# A minibinder on the edge of an SHSP domain

The starting design, an 85-residue minibinder, lays its first strand alongside a strand of its target, an SHSP domain-containing protein from Sistotremastrum. Backbone hydrogen bonds join the two, while the binder's third helix rests against the neighbouring surface.

Target: MSSQPQPTALAHIRSTRQPSHMNRIDLSVNATPTQHVLLAPLGPGFTIESITISAKRGNILAIVAERFDMEADCHYEWQVQFDRDADMGQIHANLDRGMLTVSVRRIPDPTRRP

Starting design: GKSLEEELEEIDYIFLPIRKDNKTGKRKNFKIPVKNPSPEVVRKALRVVKTNLRYYRKERGKYSSQIRIYSRALRILERLWERAQ

Predicted complex (target, then binder):
Amino acid sequence: MSSQPQPTALAHIRSTRQPSHMNRIDLSVNATPTQHVLLAPLGPGFTIESITISAKRGNILAIVAERFDMEADCHYEWQVQFDRDADMGQIHANLDRGMLTVSVRRIPDPTRRP
Amino acid sequence: GKSLEEELEEIDYIFLPIRKDNKTGKRKNFKIPVKNPSPEVVRKALRVVKTNLRYYRKERGKYSSQIRIYSRALRILERLWERAQ
């Protein structure tokens, strides 16, 4: 089986709500054989507690983040839609040195669906 | 805008990474199903949020961002507590 990437079939940014381009944060999403991995270079103004992660219908991950070092333009929202093999009940988040990593486990055998 | 109740209707799970892992010092999730939230999980998450709010409120003006963040988490958890009843 080919290991070639399928970027548009694996995940895509569905929507964003964030401050002006001066303070924009660009997400990246990739996959390993076992996980979808989202990376957000938030920088030093965030704590993990300020991040709320929600699993929505349709394999959509919603992330709300607020920075603690600004009084305005501190609110960020993203929605990322993952491929059908995403196990939306198995999401883990880690914030390390300003990098938010959100991993979503992949279902090993997607043919078990419907 | 949508109300919080309307937003929750589209959500299957909320992940609040506020539980501290004593071994690594990193935060872990409270994973909370929105439609049938576990009263035990919600109660534990509420305890964490309320404890942090009590701490941050001791020094007026110093932790306004943290108070805002945990107050939002509190509002979410209170709605989930109502569903867990």

All structures and outcomes here are computed, not measured, and reflect how a structure prediction model rates each mutant's interface. Each mutant is built on, and compared with, the best so far, called the working design.

## The third helix and the paired strand

Q: What happens on changing the binder's arginine 27 to tyrosine, in a loop, and isoleucine 69 to leucine, in the third helix?

A: The modelled interface deteriorates, and the pose becomes uncertain. Arg27 had touched target Ile48 and formed a salt bridge with Glu49, which neutral tyrosine cannot do. Ile69 had rested on target Ser50. Either mutation could be responsible.

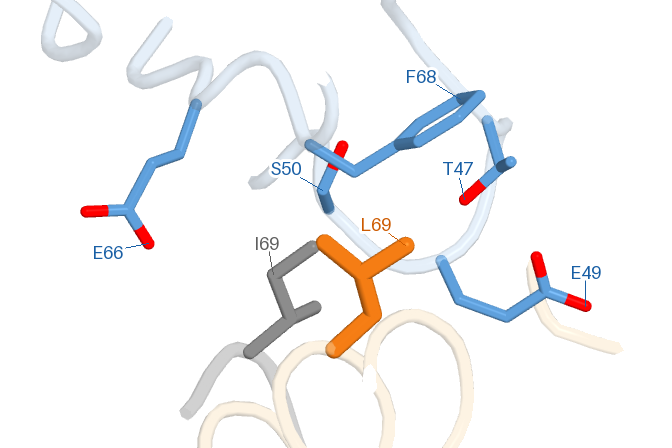
Isoleucine 69 to leucine near target Glu49, Ser50 and Phe68, with the old side chain gray, the new one orange and target residues blue. Here and below, any dashes link polar atoms that lie close in one sampled model; the text follows the consensus of the predictions, so the two can differ.

Q: What about arginine 68 to histidine, in the same helix?

A: The modelled interface holds about level, so the starting design stays. The salt bridge to target Glu66 becomes a hydrogen bond, apparently an adequate substitute, while binder Tyr70 loses its hydrogen bond to target Glu49.

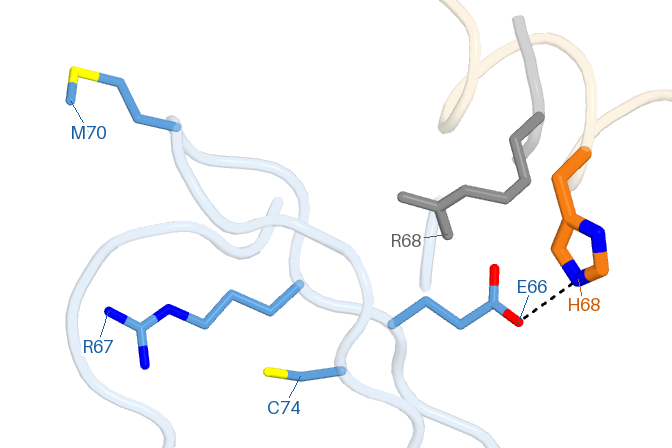
Arginine 68 to histidine beside target Glu66 and Arg67.

Q: Suppose the first strand takes tyrosine 13 to serine and phenylalanine 15 to alanine?

A: The modelled interface deteriorates sharply, with no reliable pose. Tyr13 had covered target Ala55, and Phe15 target Ile53 and Ile91. Small side chains can still pair backbones, so the loss of nonpolar bulk is the likelier cause.

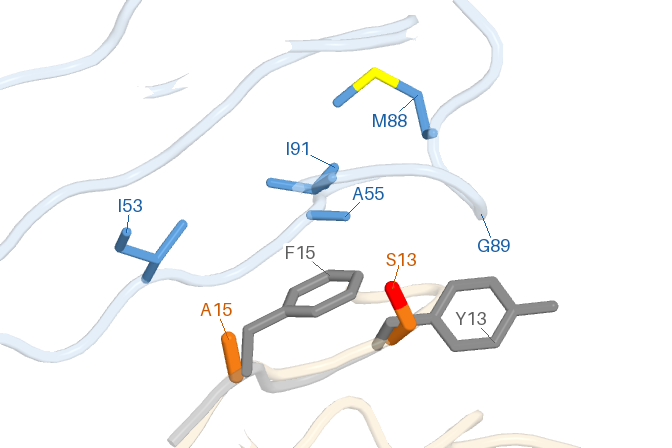
Tyrosine 13 to serine and phenylalanine 15 to alanine near target Ile53, Ala55 and Ile91.

Q: How does the helix respond to arginine 68 to threonine with isoleucine 69 to threonine?

A: The modelled interface suffers badly, and the binder cannot be placed with confidence. Threonine cannot reproduce the salt bridge to target Glu66 and offers less nonpolar surface to Ser50. It also tends to destabilize helices, which may contribute.

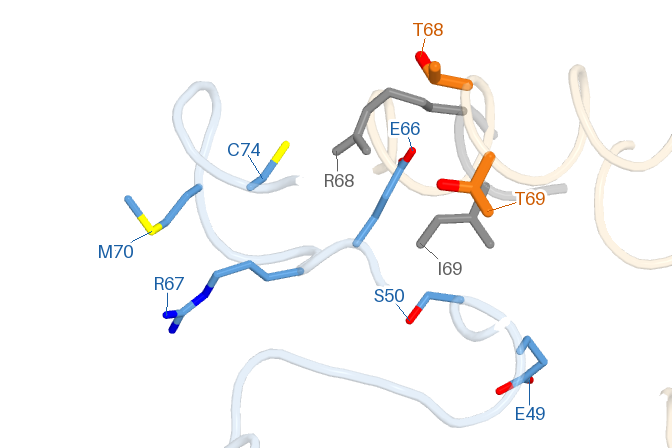
Arginine 68 and isoleucine 69 to threonine, laid onto the earlier pose near target Ser50 and Glu66.

Q: And isoleucine 11 to arginine, in the loop before the first strand?

A: This mutation alone makes the modelled interface much worse and leaves the pose unsettled. Ile11 had lain against target Ser54. A long, positive side chain may fit poorly there, so close to target Lys56.

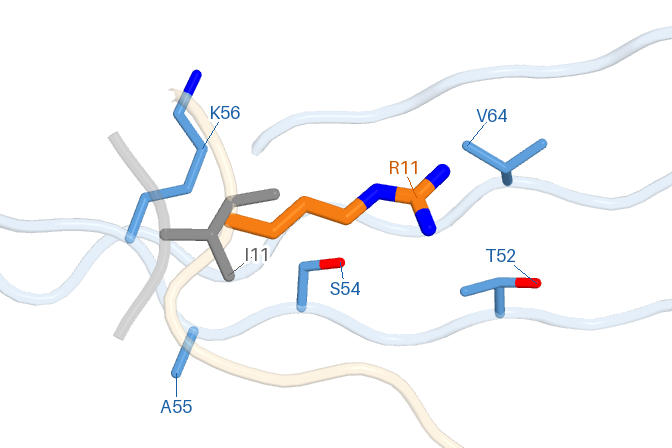
Isoleucine 11 to arginine, laid onto the earlier pose near target Ser54 and Lys56.

Q: What follows from arginine 72 to glutamate, in the third helix?

A: The modelled interface deteriorates severely, and no dependable pose emerges. Arg72 had hydrogen-bonded to target Thr52 and leaned on Val64. Glutamate is shorter and may be repelled by target Glu66.

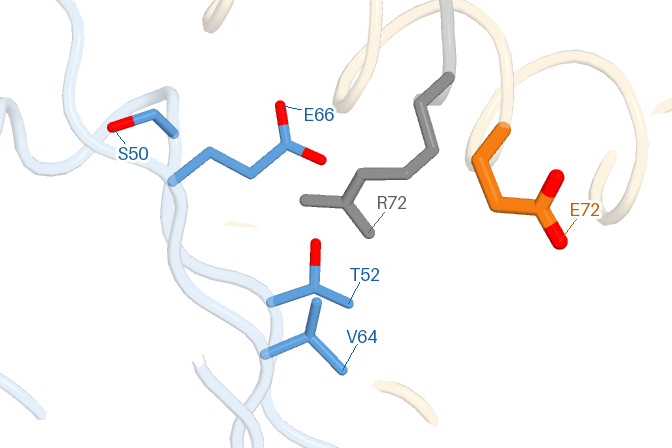
Arginine 72 to glutamate near target Thr52, Val64 and Glu66.

Q: What does phenylalanine 15 to tyrosine do in the first strand?

A: The modelled interface improves, and this mutant becomes the working design. Position 15 keeps its backbone bond to target Ile53 and its packing on Ile53 and Ile91. It adds hydrogen bonds to the backbone of target Met88 and Gly89, presumably through the new hydroxyl. Binder Tyr13 also gains contact with target Met88, though binder Tyr70 loses its hydrogen bond to target Glu49.

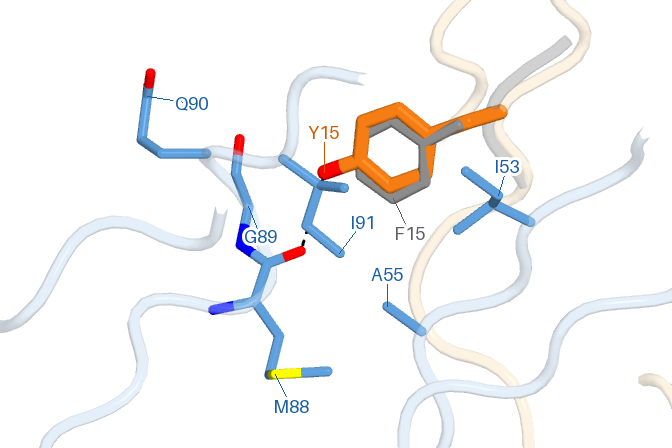
Phenylalanine 15 to tyrosine among target Ile53, Met88, Gly89 and Ile91.

## The flanks of the strand

Q: What if we pair glutamate 9 to aspartate, in the first helix, with tyrosine 70 to phenylalanine, in the third?

A: The modelled interface is essentially unchanged, and neither mutation is kept. Asp9 preserves a backbone hydrogen bond to target Arg57, and Phe70 still sits on target Glu49. Tyr70 was making no hydrogen bond there, which may explain why its hydroxyl is dispensable.

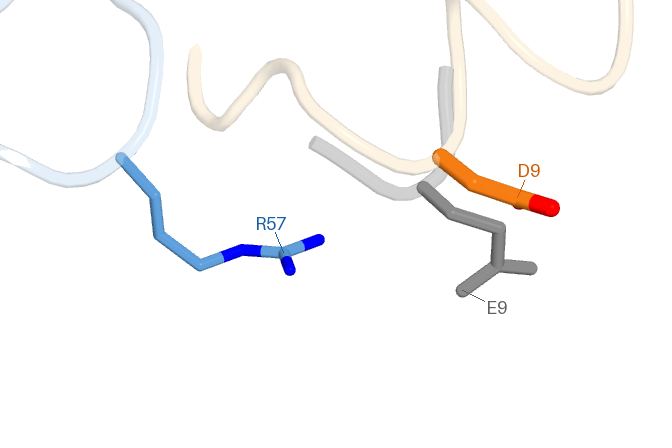
Glutamate 9 to aspartate beside target Arg57.

Q: How about glutamate 10 to arginine and arginine 72 to methionine, in those same helices?

A: A steep deterioration of the modelled interface follows, with the pose in doubt. Glu10 had formed a salt bridge with target Lys56, where arginine would set like charges together. Methionine cannot donate Arg72's hydrogen bond to target Thr52. Their separate effects are unknown.

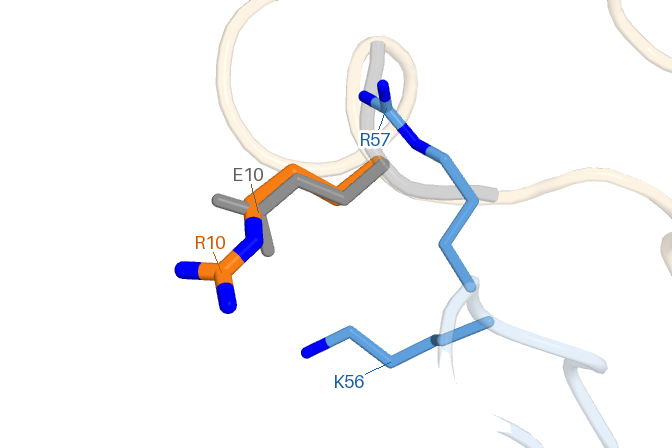
Glutamate 10 to arginine beside target Lys56 and Arg57.

Q: Within the strand, what comes of tyrosine 13 to isoleucine plus isoleucine 18 to phenylalanine?

A: The modelled interface improves, and both mutations enter the working design. Ile13 keeps the backbone bond to target Ala55 but gives up tyrosine's packing on Ala55, Met88 and Gly89. Phe18 lies on target Glu49, as isoleucine did. Binder Glu10, Ile14 and Pro17 gain packing on target Lys56, Thr52 and Glu49 respectively. The strand may be seated better, though neither mutation can be credited alone.

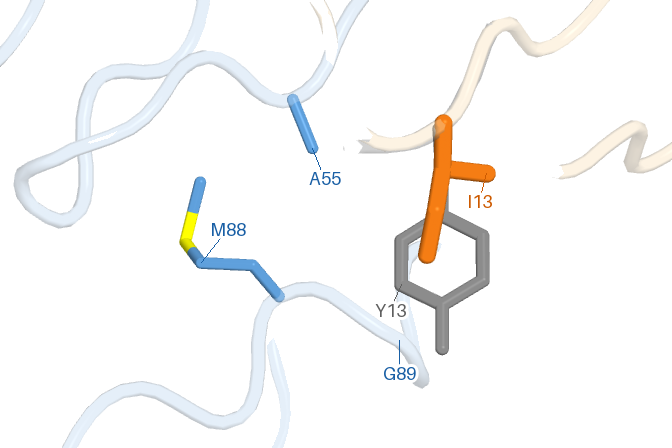
Tyrosine 13 to isoleucine near target Ala55, Met88 and Gly89.

Q: What is the effect of glutamate 9 to tyrosine, in the first helix, with arginine 68 to alanine, in the third?

A: The modelled interface deteriorates greatly. Tyr9 only grazes target Arg57, without the earlier hydrogen bond. Ala68 makes no lasting contact, whereas arginine engaged target Glu66 and the backbone of Arg67. Binder Phe18 also leaves target Glu49. Since histidine was tolerated, position 68 may need a polar group with enough reach.

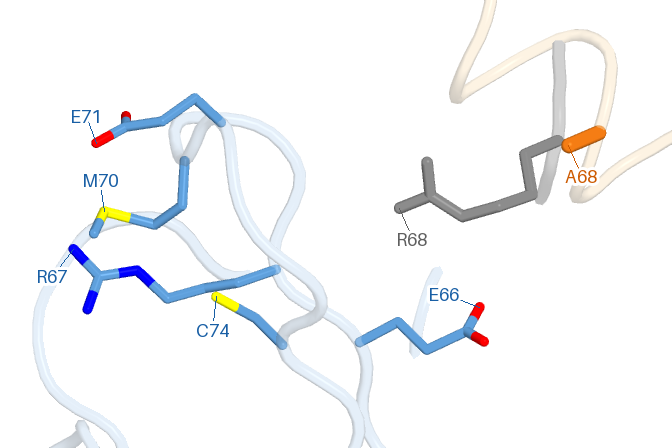
Arginine 68 to alanine near target Glu66 and Arg67.

## Side chains across the helix and strand

Q: One step along the helix, how does isoleucine 69 to arginine fare?

A: The modelled interface is far poorer. Arg69 touches target Glu49 and Phe68 as well as Ser50, but its neighbours let go: binder Arg68, Ser64 and Phe18 lose their contacts with target Glu66, Glu71 and Glu49 respectively. The longer side chain may disturb how the helix sits.

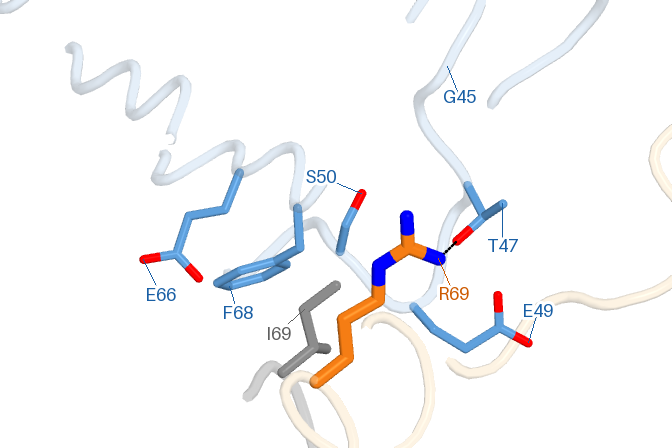
Isoleucine 69 to arginine among target Glu49, Ser50 and Phe68.

Q: In the strand, what happens with isoleucine 13 to threonine?

A: The modelled interface deteriorates markedly. The backbone bond to target Ala55 survives, while distant binder Ser65 loses its hydrogen bond to the backbone of target Phe68. These contacts hardly explain so large a drop; a small polar side chain may support the strand less well.

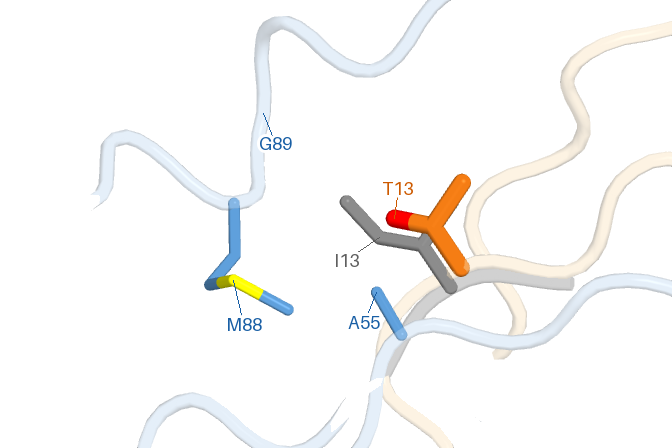
Isoleucine 13 to threonine near target Ala55, Met88 and Gly89.

Q: What if that strand's tyrosine 15 goes back to phenylalanine?

A: The modelled interface falls off steeply. The contacts with target Ile53 and Ile91 remain, but the hydrogen bonds to the backbone of Met88 and Gly89 vanish. Only a hydroxyl differs, which points to it as an anchor for this target loop.

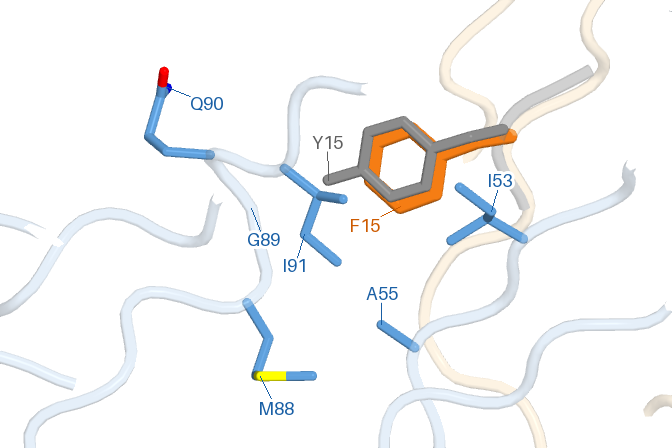
Tyrosine 15 to phenylalanine among target Ile53, Met88, Gly89 and Ile91.

Q: And tyrosine 70 to leucine, in the third helix?

A: The modelled interface deteriorates. Leucine scarcely reaches target Glu49, and binder Ile14 and Pro17 lose packing on target Thr52 and Glu49. New contacts from binder Leu16 and Arg27 do not appear to compensate. As phenylalanine was tolerated, the aromatic ring seems to be what matters.

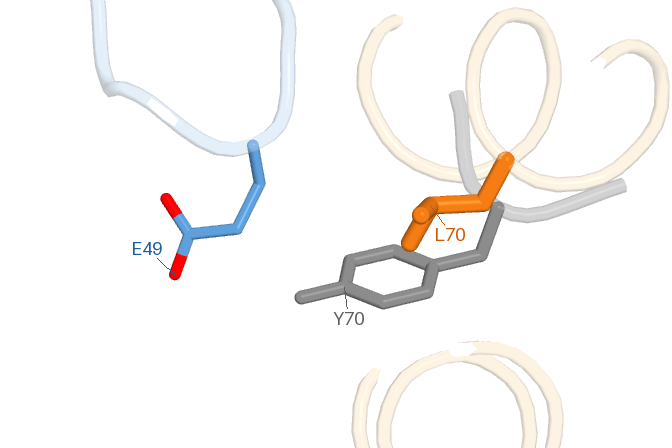
Tyrosine 70 to leucine beside target Glu49.

Q: What about glutamate 9 to aspartate, in the first helix, with proline 17 to asparagine, in the strand?

A: The modelled interface improves, and both mutations are kept. Asp9 has no steady hold on target Arg57, and Asn17 retains only Ile48 of proline's target contacts, dropping Glu49 and Ile51. Although some other contacts also lapse, binder Arg19 now packs against target Glu49 and forms a salt bridge with it. Removing the rigid proline may allow this, but that mutation is never tested alone.

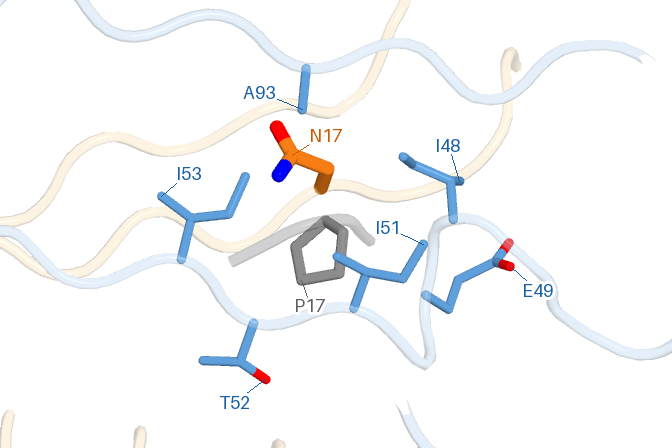
Proline 17 to asparagine near target Ile48, Glu49 and Ile51.

## The whole interface

This last mutant is the best overall, carrying Asp9, Ile13, Tyr15, Asn17 and Phe18. Its modelled interface is confidently predicted and far better than the starting design's.

Final design: GKSLEEELDEIDIIYLNFRKDNKTGKRKNFKIPVKNPSPEVVRKALRVVKTNLRYYRKERGKYSSQIRIYSRALRILERLWERAQ

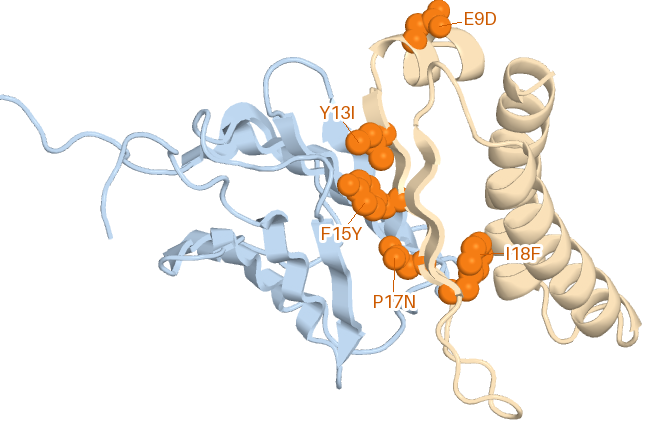
The final complex, with the target pale blue, the binder pale orange and the changed side chains as orange spheres.

The predictions favor a binder strand paired with target Ile53 and Ala55. Its clearest preference is tyrosine at 15, with the ring on target Ile53 and Ile91 and the hydroxyl toward the backbone of Met88 and Gly89. Isoleucine suits binder positions 11 and 13, and binder Glu10 complements target Lys56.

Around target Glu49, the favored design gathers Phe18, Arg19 and an aromatic ring at 70. Its helix keeps Ile69 against target Ser50 and Arg72 bonded to target Thr52. Arginine or histidine suits binder position 68, although the salt bridge to target Glu66 is not among the final design's steady contacts.

The predictions disfavor arginine at binder positions 11 and 69, glutamate at 72, threonine at 13, leucine at 70 and loss of the hydroxyl at 15.